Biochemist: The target is an IS30 family protein, annotated as "transposase and inactivated derivatives".

Its sequence, possibly one domain: MNKFFDLDNRKKLQFLLSDGFSLTIIQKKLNITRSILYTELKRGLTAEEYQNRQYVKYSPVKAIVSEIKKYVGEDSWDVVKEACYEKRDL

The starting nanobody, numbered sequentially: QVQLVETGGGLVQAGGSLRLSCATSGFSFIILVSGWYRQAPGKERELVASITIGGKTNYADSVKGRFTISRDNAKNTISLEMNSLKPDDTAVYYCNIIYLRRGVYENWGQGTQVTVSS

Backbone model:
């Protein structure tokens, strides 16, 4: 279970990656393990982007979508989108 | 932040029925997956039934055909209808949700006791 990366922390990660900080410095700034960081990078990058270490392409939107789909399955994503549209402040 | 309260447990004779209910409350959240788990003394907590926001259900083999999980989005409740109860169903039953609110989180109820006598 992901206990650290909510939307705010995902935006922080995106900002730190875009500014060129090393993963070691990002770990210190976020106070997380390397394992937690790599797991989140895999959520927010395509497999190719992750393997090529294109971390600046990390996307908070892609990350949360990947996490949701893990729980509900790909075929239920439209149901989640409709529910989010109705609530607005998620 | 999201509160879960289970009701409906109790003592019932073998062959009987119970309906468990889980009320969820809180500001602005979306339940992605709901489930009922159970734990008998000295055993690991096990999944009994789950239902996704898309309506897909999953049941433990030991309860298939006897238990039915449902969710009511209007009332924010998750229910477990338990029929043909057996002494082996005796356990504490826990409601569980995985929900979306700025992130994905898991929460558990306090549990309700189900005791099935022979």
């Amino acid at each position: 279970m992901n206990k650290f990366f909510d939307l705010d922390n995902r935006k922080k990660l995106q900002f730190l990656l875009s500014d060129g900080f090393s993963l070691t410095i990002i770990q210190k700034k976020l106070n997380i393990t390397r394992s937690i960081l790599y797991t989140e990078l895999k959520r927010g990058l395509t497999a190719e982007e992750y393997q090529n270490r294109q971390y600046v392409k990390y996307s908070p939107v892609k990350a949360i979508v990947s996490e949701i789909k893990k729980y509900v399955g790909e075929d239920s994503w439209d149901v989640v989108k409709e529910a989010c549209y109705e609530k607005r402040d998620l | 932040q999201v509160q879960l309260v289970e009701t409906g447990g109790g003592l019932v004779q073998a062959g009987g029925s119970l309906r468990l209910s889980c009320a969820t409350s809180g500001f602005s959240f979306i339940i992605l997956v709901s489930g009922w788990y159970r734990q008998a003394p000295g055993k690991e907590r096990e999944l009994v039934a789950s239902i996704t926001i898309g309506g897909k259900t999953n049941y433990a083999d030991s309860v298939k055909g006897r238990f039915t999980i449902s969710r009511d989005n209007a009332k924010n409740t998750i229910s477990l209808e338990m029929n043909s109860l057996k002494p082996d169903d005796t356990a504490v039953y826990y409601c569980n949700i995985i929900y979306l609110r700025r992130g994905v989180y898991e929460n558990w109820g306090q549990g309700t006791q189900v005791t099935v006598s022979s």

Structural biologist: Every structure and verdict here is computed, with no binding measured.

Biochemist: What do S28H and I30N do in the nanobody's CDR1?

Structural biologist: The pair scores below the starting design. Ser28 hydrogen-bonds to the target's Asp89, whereas histidine finds no steady partner. Ile30 rests against the target's Ala83, Cys84, Lys87 and Leu90, but polar asparagine keeps only Ala83. Either loss could outweigh a new backbone hydrogen bond from the binder's Arg102 to Asp89.

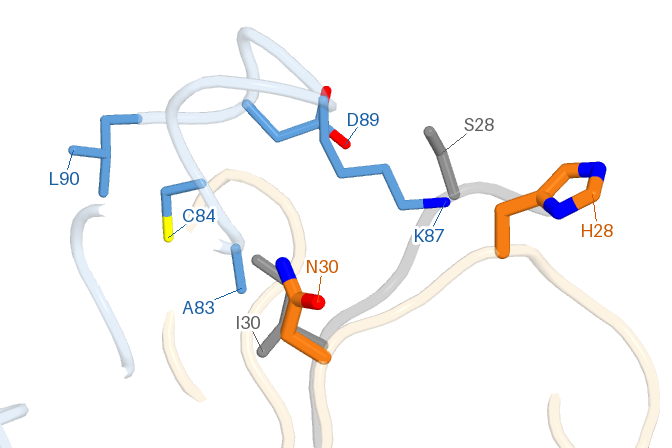
S28H and I30N near the target's Ala83, Cys84, Lys87, Asp89 and Leu90, with old side chains gray, new ones orange and target residues blue. The close-ups each come from a single predicted structure, whose polar contacts are dashed; only those that persist from model to model count as bonds in the text.

Biochemist: And L100V with Y105L, in CDR3?

Structural biologist: That also scores below the start. Leu100 spans the target's helical Ile64 and Ile68, while the shorter valine reaches only Ile68. Position 105 loses a faint contact with the target's Asp6.

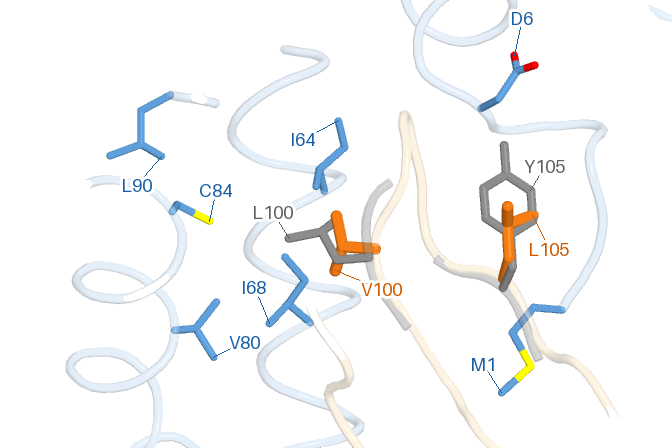
L100V and Y105L near the target's Asp6, Ile64 and Ile68.

Biochemist: What if Y105L comes with L100S instead?

Structural biologist: Now it scores far below the start. Serine holds neither isoleucine, the binder shifts, and its Ile30 loses most of its partners. Only position 100 differs from the previous step, which suggests that this spot needs a hydrophobic side chain.

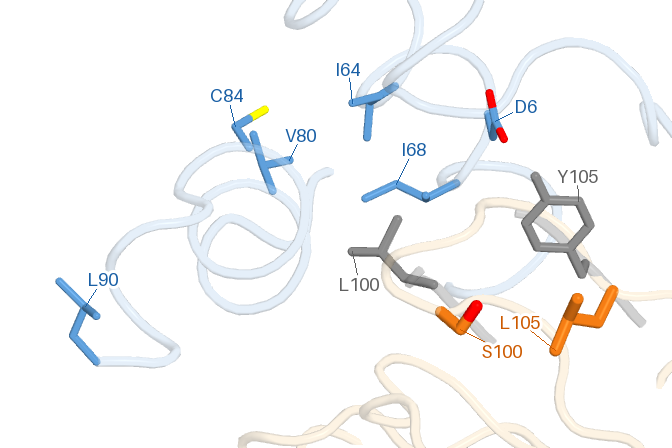
L100S and Y105L near the target's Asp6, Ile64 and Ile68.

Biochemist: How about F29Y and E106L?

Structural biologist: They score far below the start, with no reliable placement of the binder. Originally Phe29 only grazes the target's Lys87 and Leu90, and Glu106 lies against its Met1. Such modest contacts don't explain the drop.

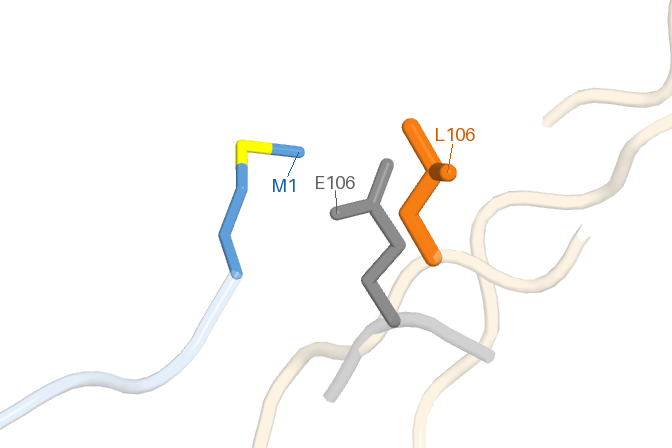
E106L beside the target's Met1.

Biochemist: What about two asparagines, V104N and Y105N?

Structural biologist: Again the variant scores far below the start, and its docking is uncertain. Val104 normally nestles against the target's Glu67 and Tyr71. An amide may suit that ring poorly, though losing the binder's Tyr105 could also matter.

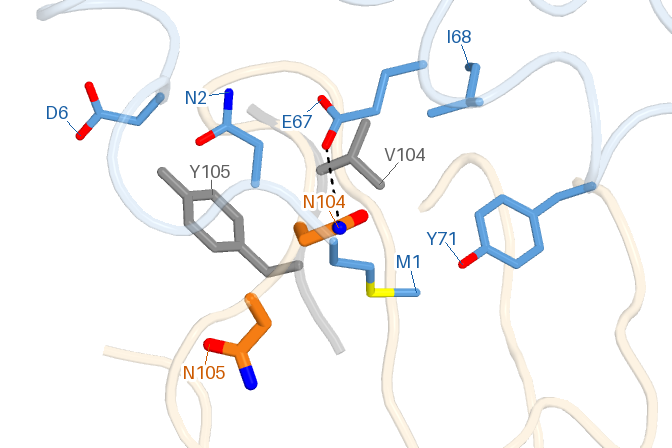
V104N and Y105N near the target's Asp6, Glu67 and Tyr71.

Biochemist: Back in CDR1, how do S28T and V33G fare?

Structural biologist: They score far below the starting design. Thr28 leans on the target's Lys87 instead of hydrogen-bonding to Asp89. Glycine removes the side chain with which Val33 meets the target's Tyr71, and may also loosen the loop.

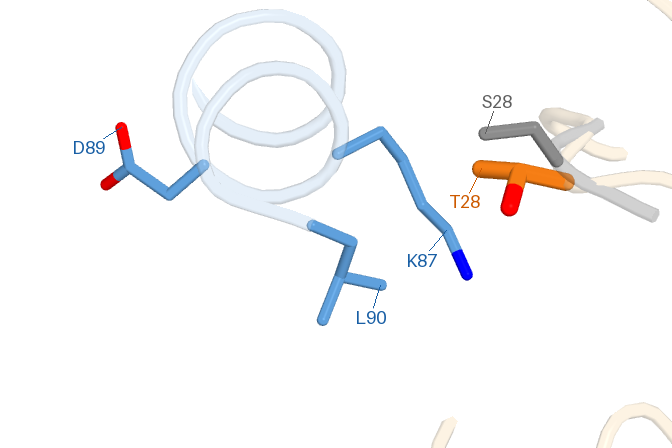
S28T near the target's Lys87, Asp89 and Leu90.

Biochemist: And T52D in CDR2, with G103P in CDR3?

Structural biologist: This step scores far below the start too. Both positions go from marginal to closer contact: Asp52 hydrogen-bonds to the target's Ser76, and Pro103 meets its Asn2. But the binder's Arg102 loses its backbone hydrogen bond to the target's Leu7, perhaps because proline constrains the loop, and the binder's Leu32 and Ile53 both leave the target's Val72.

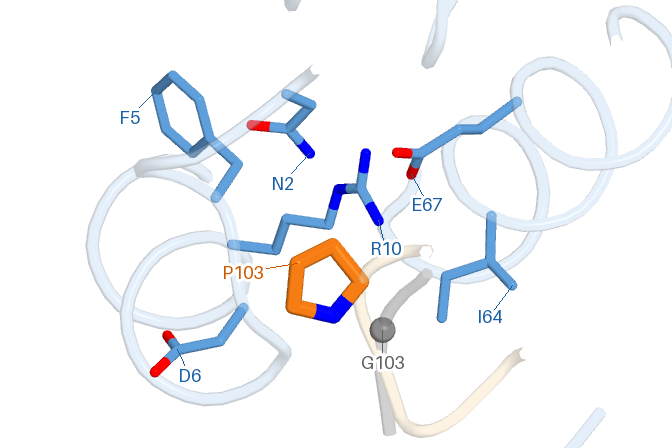
G103P near the target's Asn2, Asp6 and Ile64.

Biochemist: What do the rings of I30Y and T52H bring?

Structural biologist: A design that scores below the start. His52 gains a hydrogen bond to the backbone of the target's Tyr71. Tyr30 touches the target's Ala83 and Asp89 but gives up Cys84, Lys87 and Leu90, so it may fit less well than isoleucine.

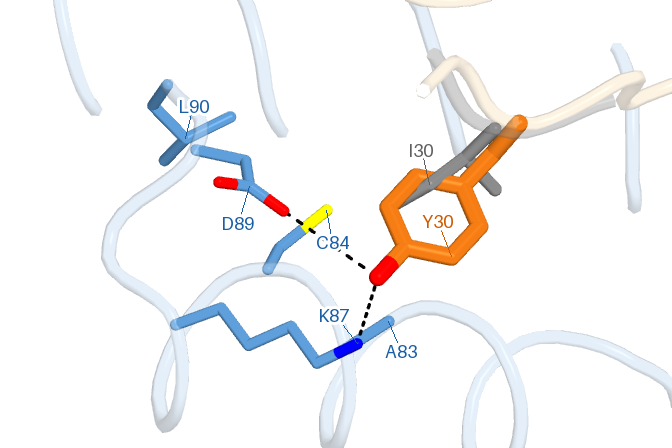
I30Y near the target's Ala83, Cys84, Lys87, Asp89 and Leu90.

Biochemist: How about I30L with R101E?

Structural biologist: This pair scores above the start and becomes the best design so far. Leu30 keeps only the target's Ala83 and Lys87, and Glu101 has no steady contact where arginine brushes the target's Leu90. The contacts don't explain the gain. A negative charge might be welcome near Lys87, but neither substitution can be credited alone.

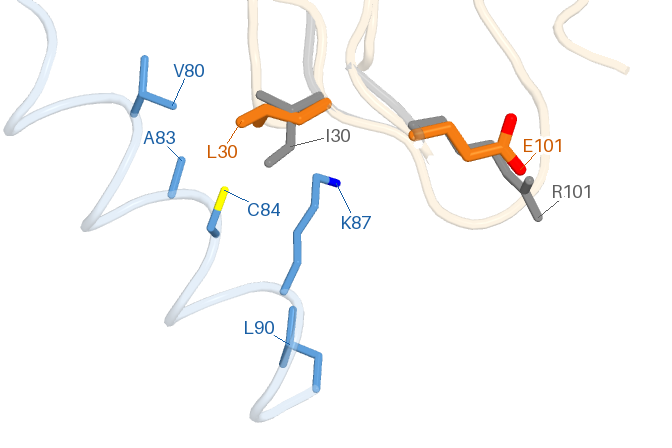
I30L and R101E near the target's Ala83, Lys87 and Leu90.

Biochemist: Building on that, what do K56R and Y105P do?

Structural biologist: They score far below the best design so far, leaving no dependable model of the complex. Beforehand, Lys56 in CDR2 has no steady partner and Tyr105 just skims the target's Asp6. Proline might distort CDR3, but the contacts offer no explanation.

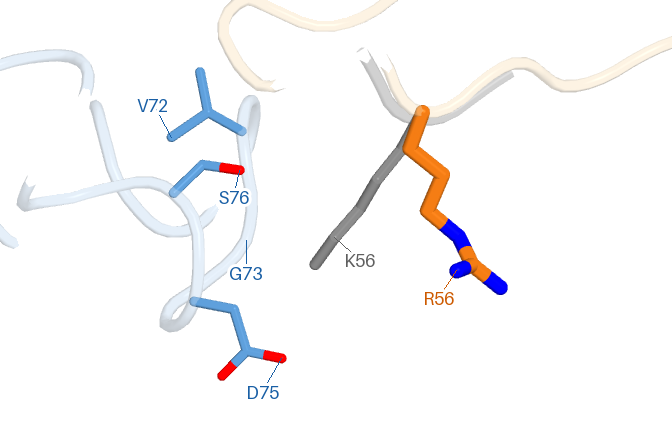
K56R, laid onto the earlier design's pose, near the target's Val72, Asp75 and Ser76.

Biochemist: And F29K with V104Q?

Structural biologist: The result scores far below the best design so far, also without a trustworthy placement. In the parent, Phe29's backbone hydrogen-bonds to the target's Lys87, where another positive charge could be unwelcome. Glutamine, like asparagine earlier, replaces the valine facing the target's Glu67 and Tyr71 with something polar.

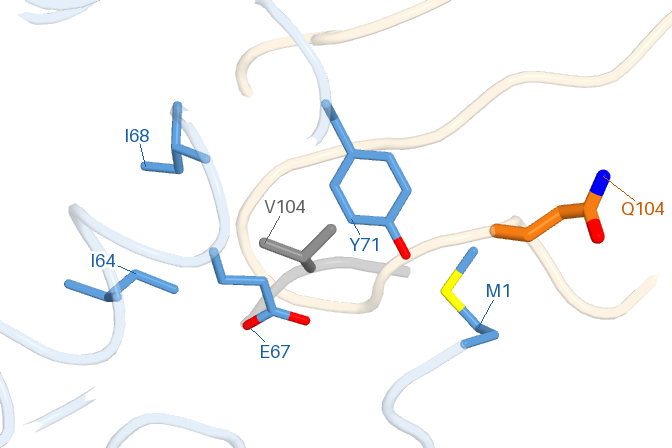
V104Q, laid onto the earlier design's pose, near the target's Glu67, Ile68 and Tyr71.

Biochemist: What happens with L30W and I98M?

Structural biologist: Together they score below the best design so far. Trp30 keeps the target's Ala83 but trades Lys87 for Glu82 and Glu86, and the binder's Phe29 loses its hydrogen bond. As with tyrosine, the ring may be too bulky. In CDR3, Met98 retains the target's Tyr71 but lacks isoleucine's contact with Met1.

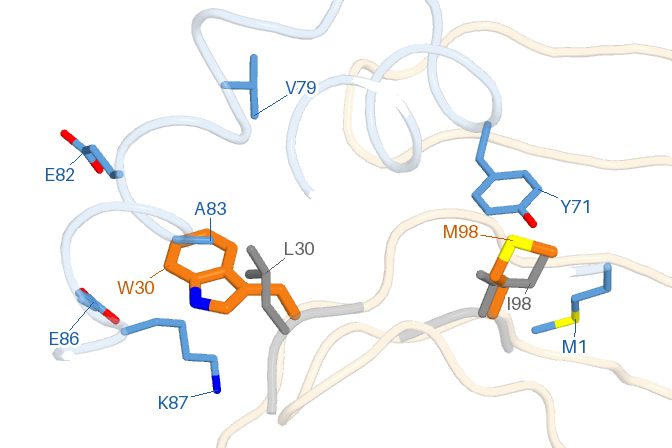
L30W and I98M near the target's Met1, Tyr71, Glu82, Ala83 and Glu86.

Biochemist: What about T52V and R102Y?

Structural biologist: That scores far below the best design so far. Position 52 stays peripheral. Arg102, however, provides a salt bridge to the target's Asp8 and a backbone hydrogen bond to Leu7. Uncharged tyrosine makes neither, settling against Asp6 as the binder shifts. Losing that anchor is the likelier cause.

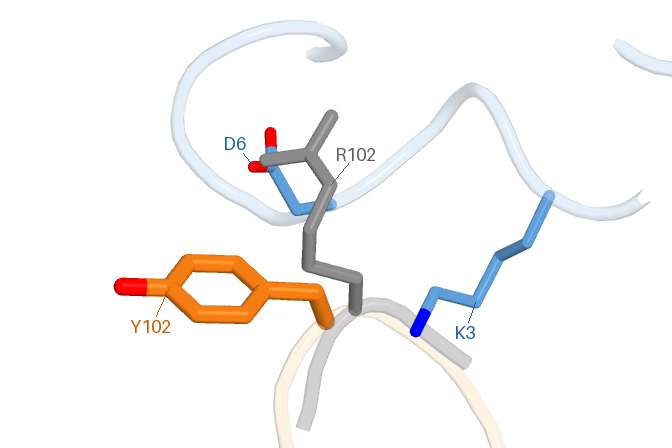
R102Y near the target's Lys3 and Asp6, with the old binder laid onto the new pose.

Biochemist: And L32F with K56P?

Structural biologist: They score above the best design so far, and both are carried forward. Phe32 keeps leucine's contacts with the target's Ile68 and Val80 and swaps Val72 for Cys84, plausibly filling the space between helices better. Pro56 lightly touches the target's Ser76. Some neighboring CDR1 contacts fade, but the binder's Ser28 gains hydrogen bonds to the target's Lys87 and Asp89.

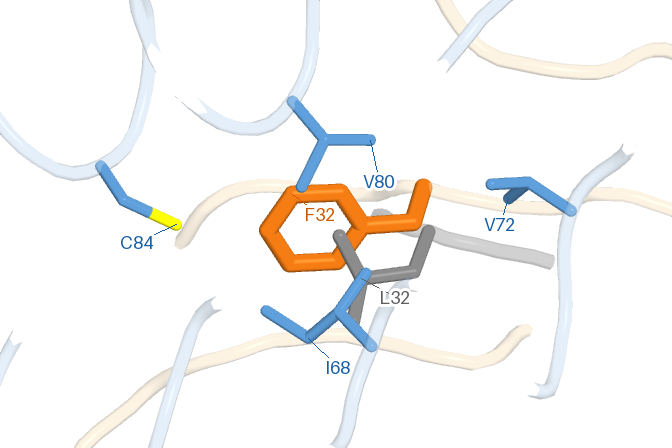
L32F among the target's Ile68, Val72, Val80 and Cys84.

Biochemist: What if F32L and E101R restore two original residues?

Structural biologist: The design then scores far below the best so far. Leu32 regains the target's Val72 but loses Val80 and Cys84, and the binder's Ser28 loses those hydrogen bonds. Arg101 grazes the target's Asp89 and Leu90 rather than Lys87. At least one of Phe32 and Glu101 evidently matters, though this step can't say which.

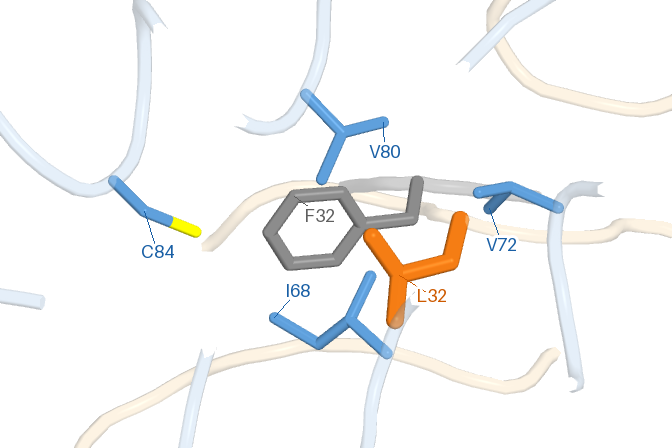
F32L among the target's Ile68, Val72, Val80 and Cys84.

Biochemist: And the acidic substitutions P56E and L100D?

Structural biologist: They score far below the best design so far, and the binder's position becomes uncertain. Pro56 offers little contact to lose, but Leu100 now sits against the target's Ile64, Lys87 and Leu90. Burying a carboxylate there is probably costly, consistent with the serine result.

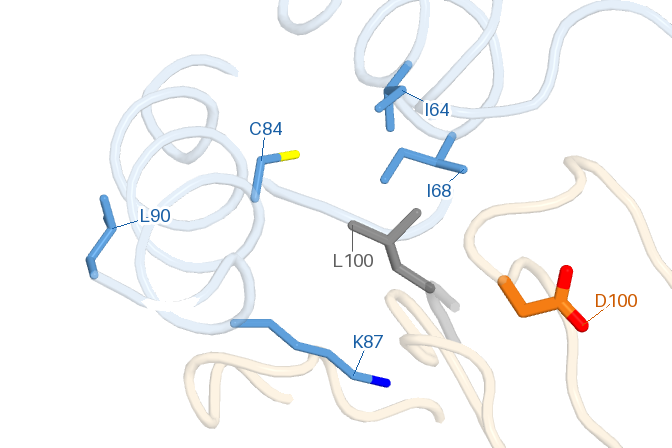
L100D near the target's Ile64, Lys87 and Leu90.

Biochemist: Which design comes out best overall?

Structural biologist: The one carrying I30L, L32F, K56P and R101E. It scores far above the start, with a confidently predicted interface.

Its sequence: QVQLVETGGGLVQAGGSLRLSCATSGFSFLIFVSGWYRQAPGKERELVASITIGGPTNYADSVKGRFTISRDNAKNTISLEMNSLKPDDTAVYYCNIIYLERGVYENWGQGTQVTVSS

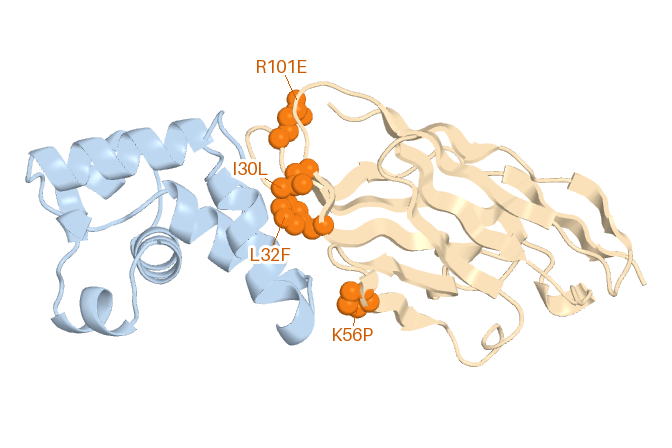
The final complex, with the target pale blue, the binder pale orange and side chains that differ from the start as orange spheres.

Biochemist: So what does this target want from a binder?

Structural biologist: The predictions favor hydrophobic cover for its helices: Phe32 against the target's Ile68, Val80 and Cys84, Leu100 against Ile64 and Leu90, and Val104 against Glu67 and Ile68. Aliphatic side chains supply the rest, with the binder's Val33 and Ile98 on the target's Tyr71, Ile53 on Val79, and Leu30 on Ala83.

Polar anchors hold the flanking residues: the binder's Arg102 pairs with the target's Asp8 and Leu7 backbone, and Ser28 with Lys87 and Asp89. Glu101 and Pro56 belong to the favored combination, though their separate contributions are unknown.

The predictions disfavor shortening Leu100 or making it polar. Judging from paired substitutions, they also argue against amides at 104, asparagine or large rings at 30, glycine at 33, proline at 103 or 105, and losing Arg102.